Client: The target is U6 snRNA-associated Sm-like protein LSm6.

Target sequence: MFPLESYKMSRRQTPSEFLKQIIGRPVVVKLNSGVDYRGVLACLDGYMNIALEQTEEYVNGQLKNKYGDAFIRGNNVLYISTQKRRI

Starting antibody Fv: VH: EVQLVQSGAEVKKPGSSVKVSCKASGYTLSNYNMSWVRQAPGQGLEWMGEILLILELAYYAQKFQGRVTITADESTSTAYMELSSLRSEDTAVYYCARLGIPLLALDYWGQGTLVTVSS VL: NFMLTQPHSVSESPGKTVTISCTRSSGDISNYSVQWYQQRPGSAPTTVIYRNTNRPSGVPDRFSGSIDSSSNSASLTISGLKTEDEADYYCQSAVYSKKISVFGGGTKLTVL

The predicted pose of the binder on its target:
Amino acid sequence: MFPLESYKMSRRQTPSEFLKQIIGRPVVVKLNSGVDYRGVLACLDGYMNIALEQTEEYVNGQLKNKYGDAFIRGNNVLYISTQKRRI
Amino acid sequence: EVQLVQSGAEVKKPGSSVKVSCKASGYTLSNYNMSWVRQAPGQGLEWMGEILLILELAYYAQKFQGRVTITADESTSTAYMELSSLRSEDTAVYYCARLGIPLLALDYWGQGTLVTVSS
Amino acid sequence: NFMLTQPHSVSESPGKTVTISCTRSSGDISNYSVQWYQQRPGSAPTTVIYRNTNRPSGVPDRFSGSIDSSSNSASLTISGLKTEDEADYYCQSAVYSKKISVFGGGTKLTVL
């Protein structure tokens, strides 16, 4: 079960319902390698291939690169979560 | 081999609706996304909308919002585009095209369906 | 929304090189991938360039794509021009967060 870190998320939501709600919103895509990609969830397919917009690469919590559109191969994805608002 | 085979040409009256089908073969329809693009005679390509099939979630160009509906039937491996309240300016060739996420591109296209709207 | 502007037509002789431009009206072109499609008369479009510079399998290497941030434009370059390259060419880009996809107006390439 992927962790769901959304202020508005219900624990009883299906993974499909979660993804519908976050399309077009800021997300974090954690890779199996431990690298994080932060960006706007642009689209995805049934293989969990993911397109992100305005993408930033984080390694060990530090920003390493900025990209525009980015493609992430689905078999490298550990999970997708929302970006939390900071107060 | 991936193929997208569309329904045949149609002649419609103004004010009616048309529903164009797009049968996919050579891949599992629900694993990919599908776009619809039209081309009026002598004109360029115009994006109408797309469906993210794994989520059954469709998006439409603002110009067509309220008149277009994009759906799919996984059991028949067929996508559909329905355009209502037809006008003469809706006369066009309508294409389905598969969106490949690794390419961020329409990698396979149907043969096109001519819809003619005339009185 | 944004627009992609292409020249209406270009022409060049066989064996020469032609470049077709695609200028984005707003937003930095380097932040959004650009695709190029070829449409021969009577046929559906086919992809010749995806994600700015990549060729699908089967597309000759005389087709190339590039991005120029200073002019906010993309370019399709066809070298060693052949008569079979005579077609309409469309650039395309999208902004998924705004749920829009835009084609350029198209460029008719004539090979003289």
């Amino acid at each position: 079960m992927f962790p769901l870190e959304s202020y508005k998320m219900s624990r009883r939501q299906t993974p499909s319902e979660f993804l519908k709600q976050i399309i077009g919103r800021p997300v974090v895509v954690k890779l199996n390698s431990g690298v994080d990609y932060r960006g706007v969830l642009a689209c995805l397919d049934g293989y969990m291939n993911i397109a992100l917009e305005q993408t930033e690469e984080y390694v060990n919590g530090q920003l390493k690169n900025k990209y525009g559109d980015a493609f992430i191969r689905g078999n490298n994805v550990l999970y997708i979560s929302t970006q939390k608002r900071r107060i | 081999e991936v193929q997208l085979v569309q329904s045949g040409a149609e002649v419609k009256k103004p004010g009616s609706s048309v529903k164009v089908s797009c049968k996919a073969s050579g891949y599992t329809l629900s694993n990919y996304n599908m776009s619809w693009v039209r081309q009026a005679p002598g004109q360029g390509l115009e994006w109408m909308g797309e469906i993210l099939l794994i989520l059954e979630l469709a998006y439409y160009a603002q110009k067509f919002q309220g008149r277009v509906t994009i759906t799919a039937d996984e059991s028949t491996s067929t996508a559909y585009m329905e355009l209502s309240s037809l006008r003469s300016e809706d006369t066009a060739v309508y294409y389905c095209a598969r969106l490949g996420i690794p390419l961020l591109a329409l990698d396979y296209w149907g043969q096109g369906t001519l819809v003619t709207v005339s009185s | 929304n944004f627009m992609l502007t292409q020249p209406h037509s270009v022409s060049e002789s066989p064996g020469k090189t032609v470049t077709i431009s695609c200028t984005r009206s707003s937003g930095d072109i380097s932040n959004y991938s650009v695709q190029w499609y070829q449409q021969r008369p009577g046929s559906a479009p086919t992809t010749v360039i995806y994600r700015n510079t990549n060729r699908p399998s089967g597309v000759p290497d005389r087709f190339s794509g590039s991005i120029d941030s200073s002019s906010n434009s993309a370019s399709l370059t066809i070298s060693g021009l052949k008569t079979e390259d005579e077609a309409d060419y469309y650039c395309q880009s999208a902004v998924y967060s705004k749920k829009i996809s835009v084609f350029g107006g198209g460029t008719k390439l004539t090979v003289l």

Consultant: Every structure and binding outcome here is a computer prediction, not a measurement.

Client: Numbering sequentially along each chain, the first round is heavy P102→T. This CDR-H3 proline rests against target F71. What happens?

Consultant: By the model, binding is about as likely as before, so the starting design remains the parent. Threonine keeps F71 and adds target N49, while light R51 takes over from heavy I101 against F71. The rearrangement seems to be an even trade.

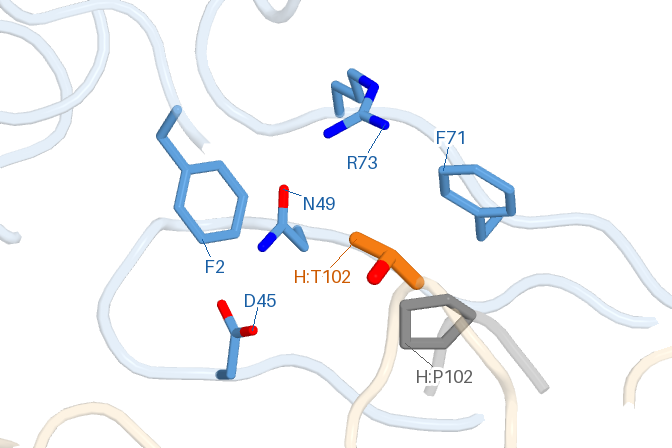
Heavy P102→T near target N49 and F71, with the old side chain gray, the new one orange and target residues blue. Here and below, any dashes link polar atoms that lie close in one sampled model; the discussion ignores those that don't recur across predictions.

Client: What about heavy L55→V in CDR-H2? The leucine lies against target S16, L19, K20 and I23, and its backbone hydrogen-bonds to K20.

Consultant: The predicted chance of binding hardly moves, and the parent stays. Valine gives up S16 and the hydrogen bond but holds L19, K20 and I23. Heavy N31 also settles against target G46, and heavy I54 against target L44. A smaller hydrophobic residue appears adequate beside this helix.

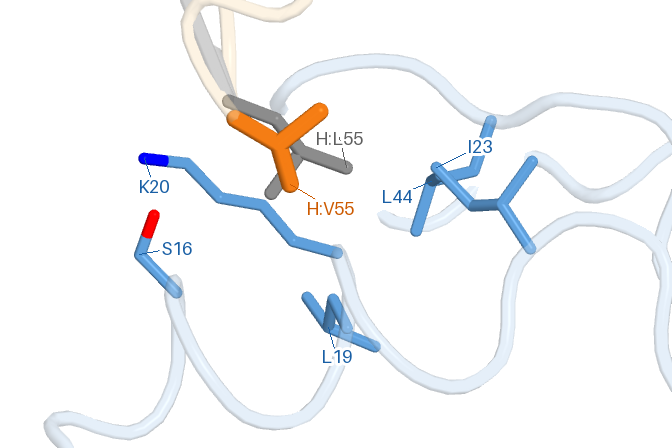
Heavy L55→V beside target S16, L19, K20 and I23.

Client: Next is light S30→T/Y96→A. S30 in CDR-L1 only grazes target G68. Y96 in CDR-L3 covers target A42 and C43, with a backbone hydrogen bond to E53.

Consultant: The model finds this pair less likely to bind, and it is dropped. T30 remains peripheral. A96 touches A42 and E53 and keeps the backbone bond, but misses C43. Light N31 and S33 also lose their backbone bonds to target D69. Removing the ring may loosen the light chain's fit, though the two mutations aren't separated.

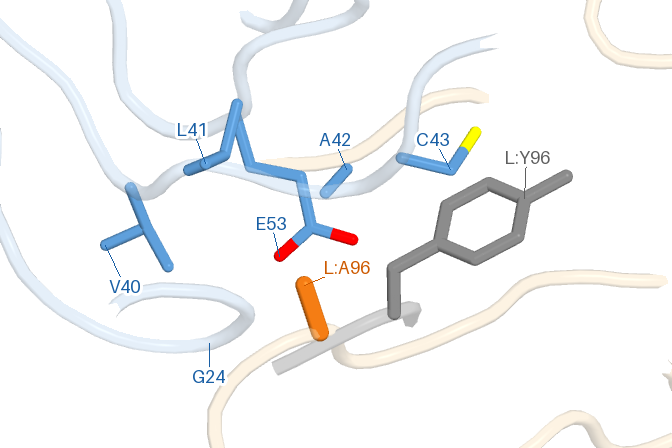
Light Y96→A with target A42, C43 and E53.

Client: And heavy L55→Y/I101→F? L55 sits on the target helix around L19 and K20. I101 in CDR-H3 nestles among target C43, L44, D45, N49, I50 and F71.

Consultant: Binding becomes far less likely in the model, so the parent stands. The variant can't be placed reliably, which leaves no new contacts to read. Aromatic rings may be too bulky for one or both sites.

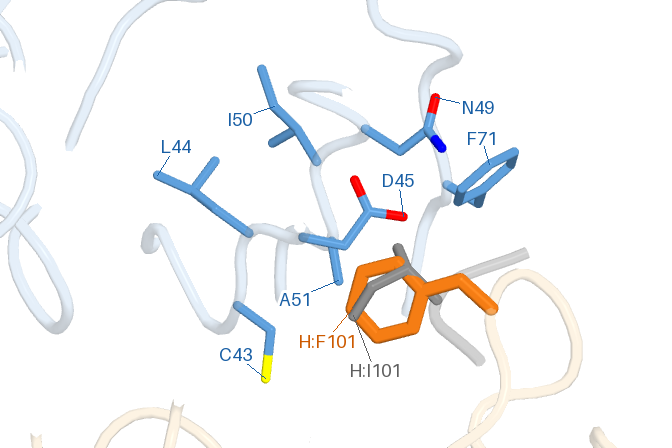
Heavy I101→F among target C43, L44, D45, N49, I50 and F71.

Client: How does light V95→E/S97→L fare? In CDR-L3, V95 just brushes target E53, while S97 hydrogen-bonds to it through both backbone and side chain.

Consultant: It is less likely to bind, by the model, and isn't kept. L97 retains the backbone bond and reaches target V40, but has no hydroxyl to offer E53. E95 sits at the fringe of that same acidic residue. The lost bond, charge repulsion or both could be responsible.

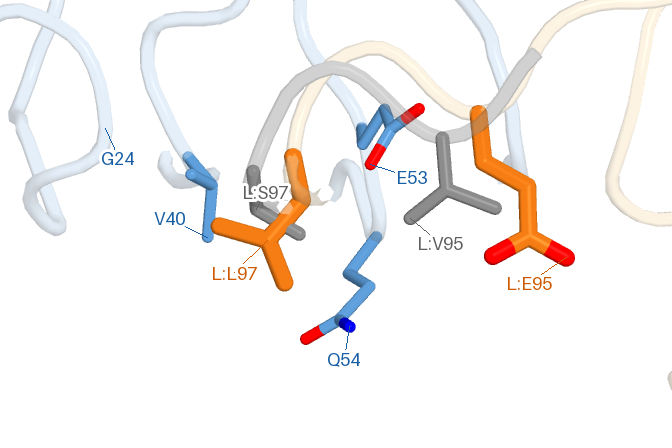
Light V95→E/S97→L near target V40 and E53.

Client: Now heavy L55→D/light S30→L. The first replaces the leucine against target S16, L19, K20 and I23, and the second the serine skimming target G68.

Consultant: The model rates this variant far less likely to bind, and the parent is unchanged. No dependable arrangement of the complex emerges. I suspect the aspartate, because burying a charge against L19 and I23 should be costly, but this round alone can't establish that.

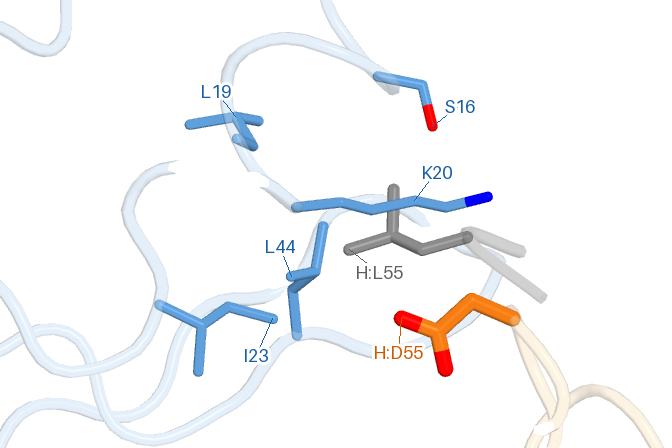
Heavy L55→D beside target S16, L19, K20 and I23.

Client: What does light S30→L do alone, at that glancing contact with target G68?

Consultant: It leaves predicted binding about as likely as the parent's, and isn't adopted. Leucine scarcely reaches G68 either. That tolerance points to heavy L55→D as the main problem in the previous round.

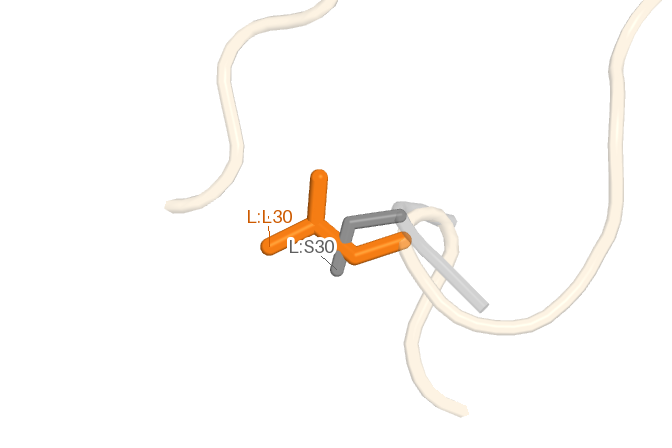
Light S30→L, with no target residue close enough to be drawn.

Client: Then comes heavy N31→T/P102→M. N31 in CDR-H1 leans on target Y47, hydrogen-bonds to it, and pairs backbone to backbone with G46. P102 meets target F71.

Consultant: Together they lower the modelled likelihood of binding, so neither goes forward. T31 keeps the G46 bond and still touches Y47, but no longer hydrogen-bonds to it. M102 stays on F71. The missing bond is a plausible cause, as is losing proline's rigidity.

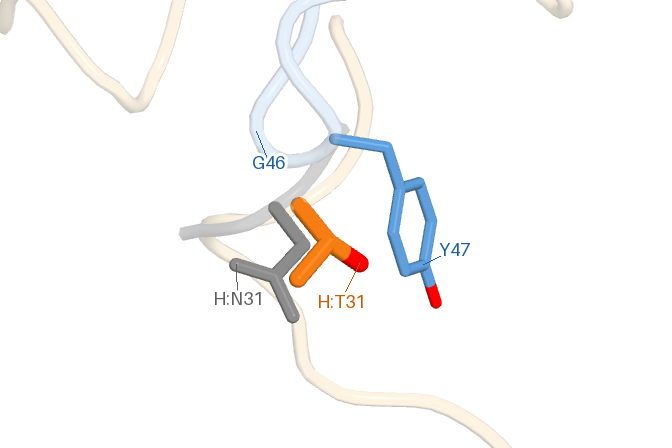
Heavy N31→T with target G46 and Y47.

Client: Its neighbor, heavy Y32, also rests on target Y47. What comes of heavy Y32→F?

Consultant: The model sees it as neither more nor less likely to bind, and the parent keeps tyrosine. Phenylalanine makes the same contact, suggesting that the ring does the work and the hydroxyl is dispensable.

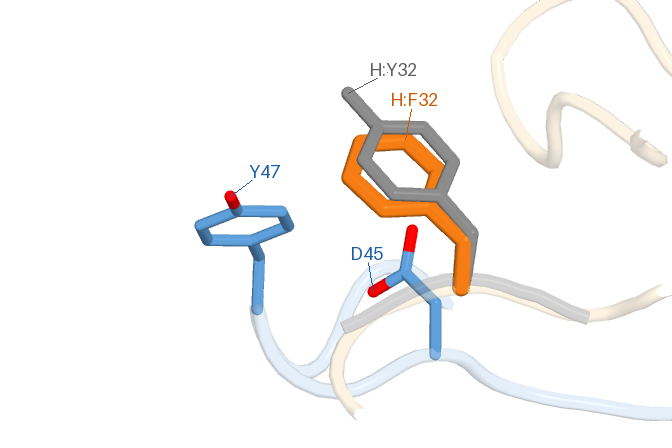
Heavy Y32→F near target D45 and Y47.

Client: How about light N31→D/Y32→H in CDR-L1? N31 shares a backbone-to-backbone hydrogen bond with target D69, and Y32 only skirts target Q54 and D69.

Consultant: This design is more likely to bind, by the model, and becomes the parent. D31 preserves the backbone bond, while H32 fits against target E53 and D69 and hydrogen-bonds to D69. A compact ring that donates a hydrogen bond plausibly suits this acidic patch. The new contacts belong to histidine, but the gain can only be credited to the pair.

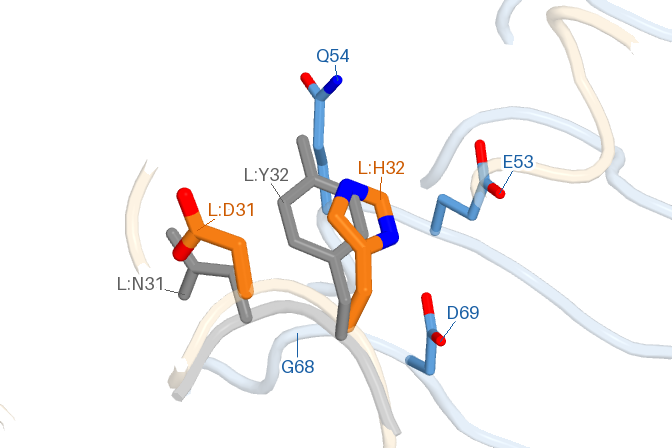
Light N31→D/Y32→H with target E53, Q54, G68 and D69.

Client: On that parent, what does light S33→R do? The serine hydrogen-bonds to target D69 through its backbone.

Consultant: The predicted likelihood of binding is essentially level, so serine stays. Arginine keeps that bond, lies along D69 and adds a hydrogen bond to its backbone. The added contacts bring no clear benefit, perhaps because immobilizing a long side chain has its own cost.

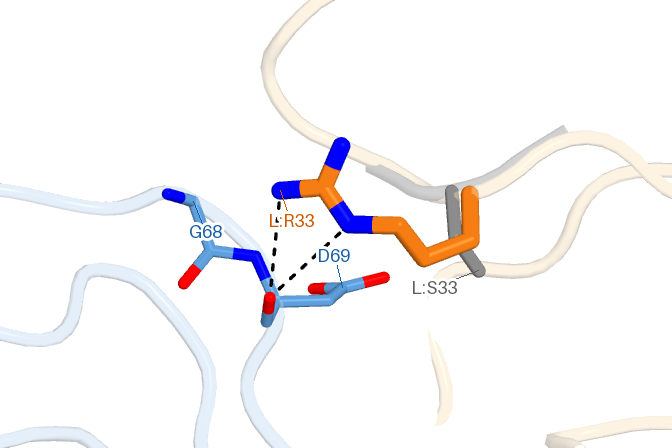
Light S33→R beside target G68 and D69.

Client: Consider heavy N33→R/light S97→D. N33 in CDR-H1 hydrogen-bonds to the backbone of target L44, and S97 has its backbone and hydroxyl bonds to target E53.

Consultant: Binding is predicted to be far less likely, and the pair is discarded. Without a trustworthy structure, I can only reason from chemistry. Arginine may not fit where asparagine meets the target backbone, and aspartate would put a negative charge beside E53.

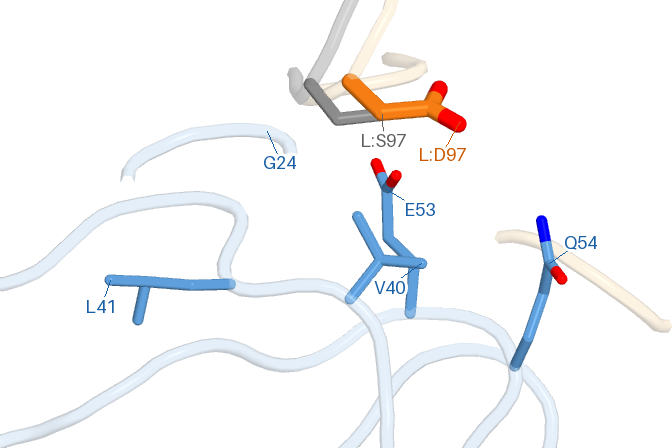
Light S97→D, with the variant laid onto the parent's pose, near target V40, E53 and Q54.

Client: And heavy N33→V/P102→M, changing the residue bonded to target L44 and the proline on target F71?

Consultant: That is less likely to bind, according to the model, so the parent holds. Valine's side chain can't hydrogen-bond and hardly reaches target C43 or L44, while methionine keeps F71. Heavy L104 and light S33 gain contacts with target D69, but light D31 loses its bond there, light H32 its packing there, and heavy I101 its contact with target I50. The lost L44 bond may matter, yet P102→M appears in both this setback and the one with heavy N31→T.

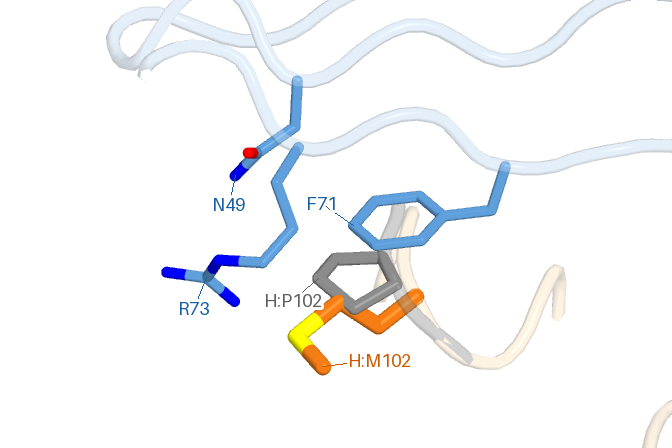
Heavy P102→M near target N49, F71 and R73.

Client: Heavy L57 in CDR-H2 lies against target K20. Does heavy L57→M change anything?

Consultant: By the model, it is about equally likely to bind, and leucine is retained. Methionine touches K20 too. Either hydrophobic side chain can presumably lie along the lysine's carbon stem.

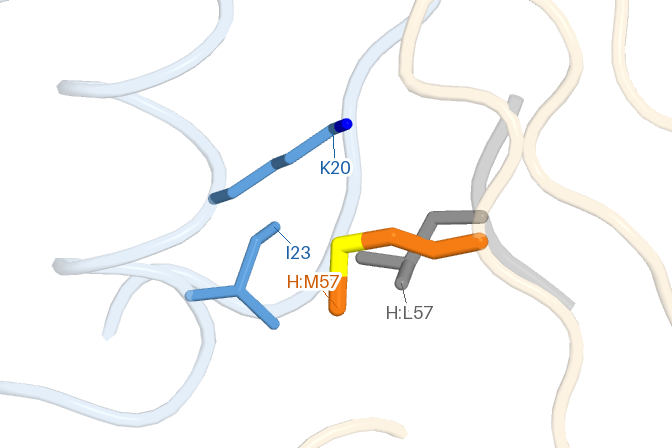
Heavy L57→M with target K20 and I23.

Client: What about light S33→M, again replacing the serine whose backbone bonds to target D69?

Consultant: There is no real shift in the predicted chance of binding, and no new parent. Methionine keeps the bond and rests against D69, while heavy P102 picks up target N49. Serine, arginine and methionine all fare alike, which fits an interaction made mainly by the backbone.

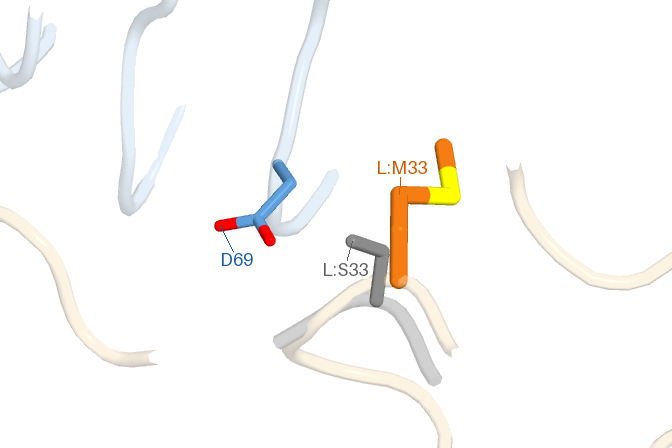
Light S33→M beside target D69.

Client: Next is heavy I101→N/light S97→W. I101 occupies the patch of target C43, L44, D45, N49, I50 and F71, and S97 hydrogen-bonds to target E53.

Consultant: The model makes this combination less likely to bind, and it is set aside. N101 leaves the patch and merely grazes target R73. W97 touches target V40 and E53 and hydrogen-bonds to E53, though the backbone bond goes. Heavy L55 gains target L44, while light H32 no longer sits snugly on E53 and D69. Losing isoleucine's hydrophobic fit seems the likeliest cause, but tryptophan's bulk may contribute.

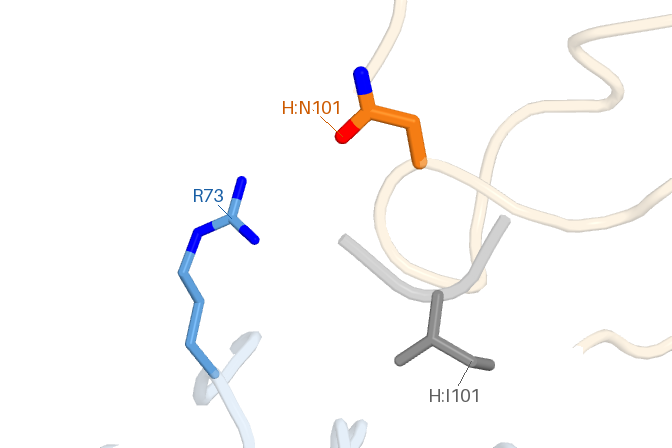
Heavy I101→N, with the parent laid onto the new pose, near target R73.

Client: And heavy L99→Y? This CDR-H3 leucine only just reaches target C43.

Consultant: Binding becomes more likely, by the model, and the mutation is carried forward. Tyrosine sits against C43. Heavy I101 gains target A51, heavy Y59 meets target I23 and heavy L104 meets target D69, although light Y96 comes away from target A42. The larger ring probably fills space that leucine left open, helping the surrounding loops settle.

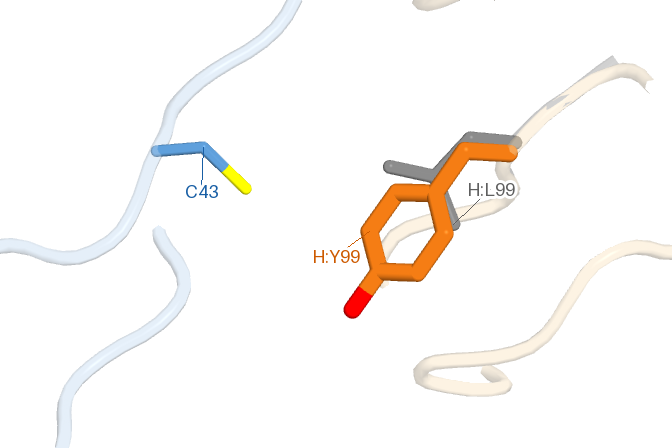
Heavy L99→Y beside target C43.

Client: Which design is best overall?

Consultant: The one carrying heavy L99→Y/light N31→D/light Y32→H. The model finds it far more likely to bind than the starting design, and predicts its interface with confidence.

Its sequence is: VH: EVQLVQSGAEVKKPGSSVKVSCKASGYTLSNYNMSWVRQAPGQGLEWMGEILLILELAYYAQKFQGRVTITADESTSTAYMELSSLRSEDTAVYYCARYGIPLLALDYWGQGTLVTVSS VL: NFMLTQPHSVSESPGKTVTISCTRSSGDISDHSVQWYQQRPGSAPTTVIYRNTNRPSGVPDRFSGSIDSSSNSASLTISGLKTEDEADYYCQSAVYSKKISVFGGGTKLTVL

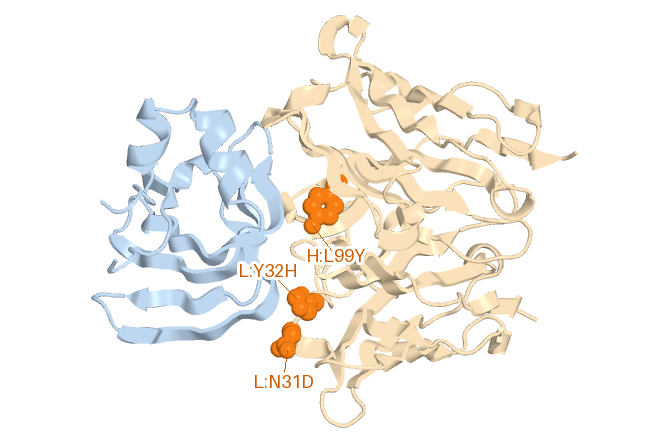
The whole final complex, with the target pale blue, the binder pale orange and the side chains that differ from the start as orange spheres.

Client: So what does this target want from a binder?

Consultant: The predictions favor close hydrophobic packing around target C43 and the adjoining strands, with tyrosine at heavy 99, isoleucine at heavy 101 and heavy L52 alongside. Against target L19, K20 and I23, they favor an aliphatic residue at heavy 55, either leucine or valine. Target Y47 accepts tyrosine or phenylalanine at heavy 32.

Around that core, they favor compact hydrogen-bonding residues: heavy N31 for target Y47, heavy N33 for the backbone of target L44, light S97 for target E53, and the light D31 and H32 pair for target D69. Light 30, light 33 and heavy 57 tolerate the single mutations tried, as heavy 102 does threonine, so extra contacts alone are no sign of improvement.

The warnings are less certain, because they come from paired mutations. The predictions argue against a charge at heavy 55, aromatic bulk at heavy 55 and 101 together, a polar residue at heavy 101, and stripping the ring from light 96. They also disfavor giving up the side-chain hydrogen bonds around the core, or placing acidic CDR-L3 residues beside target E53.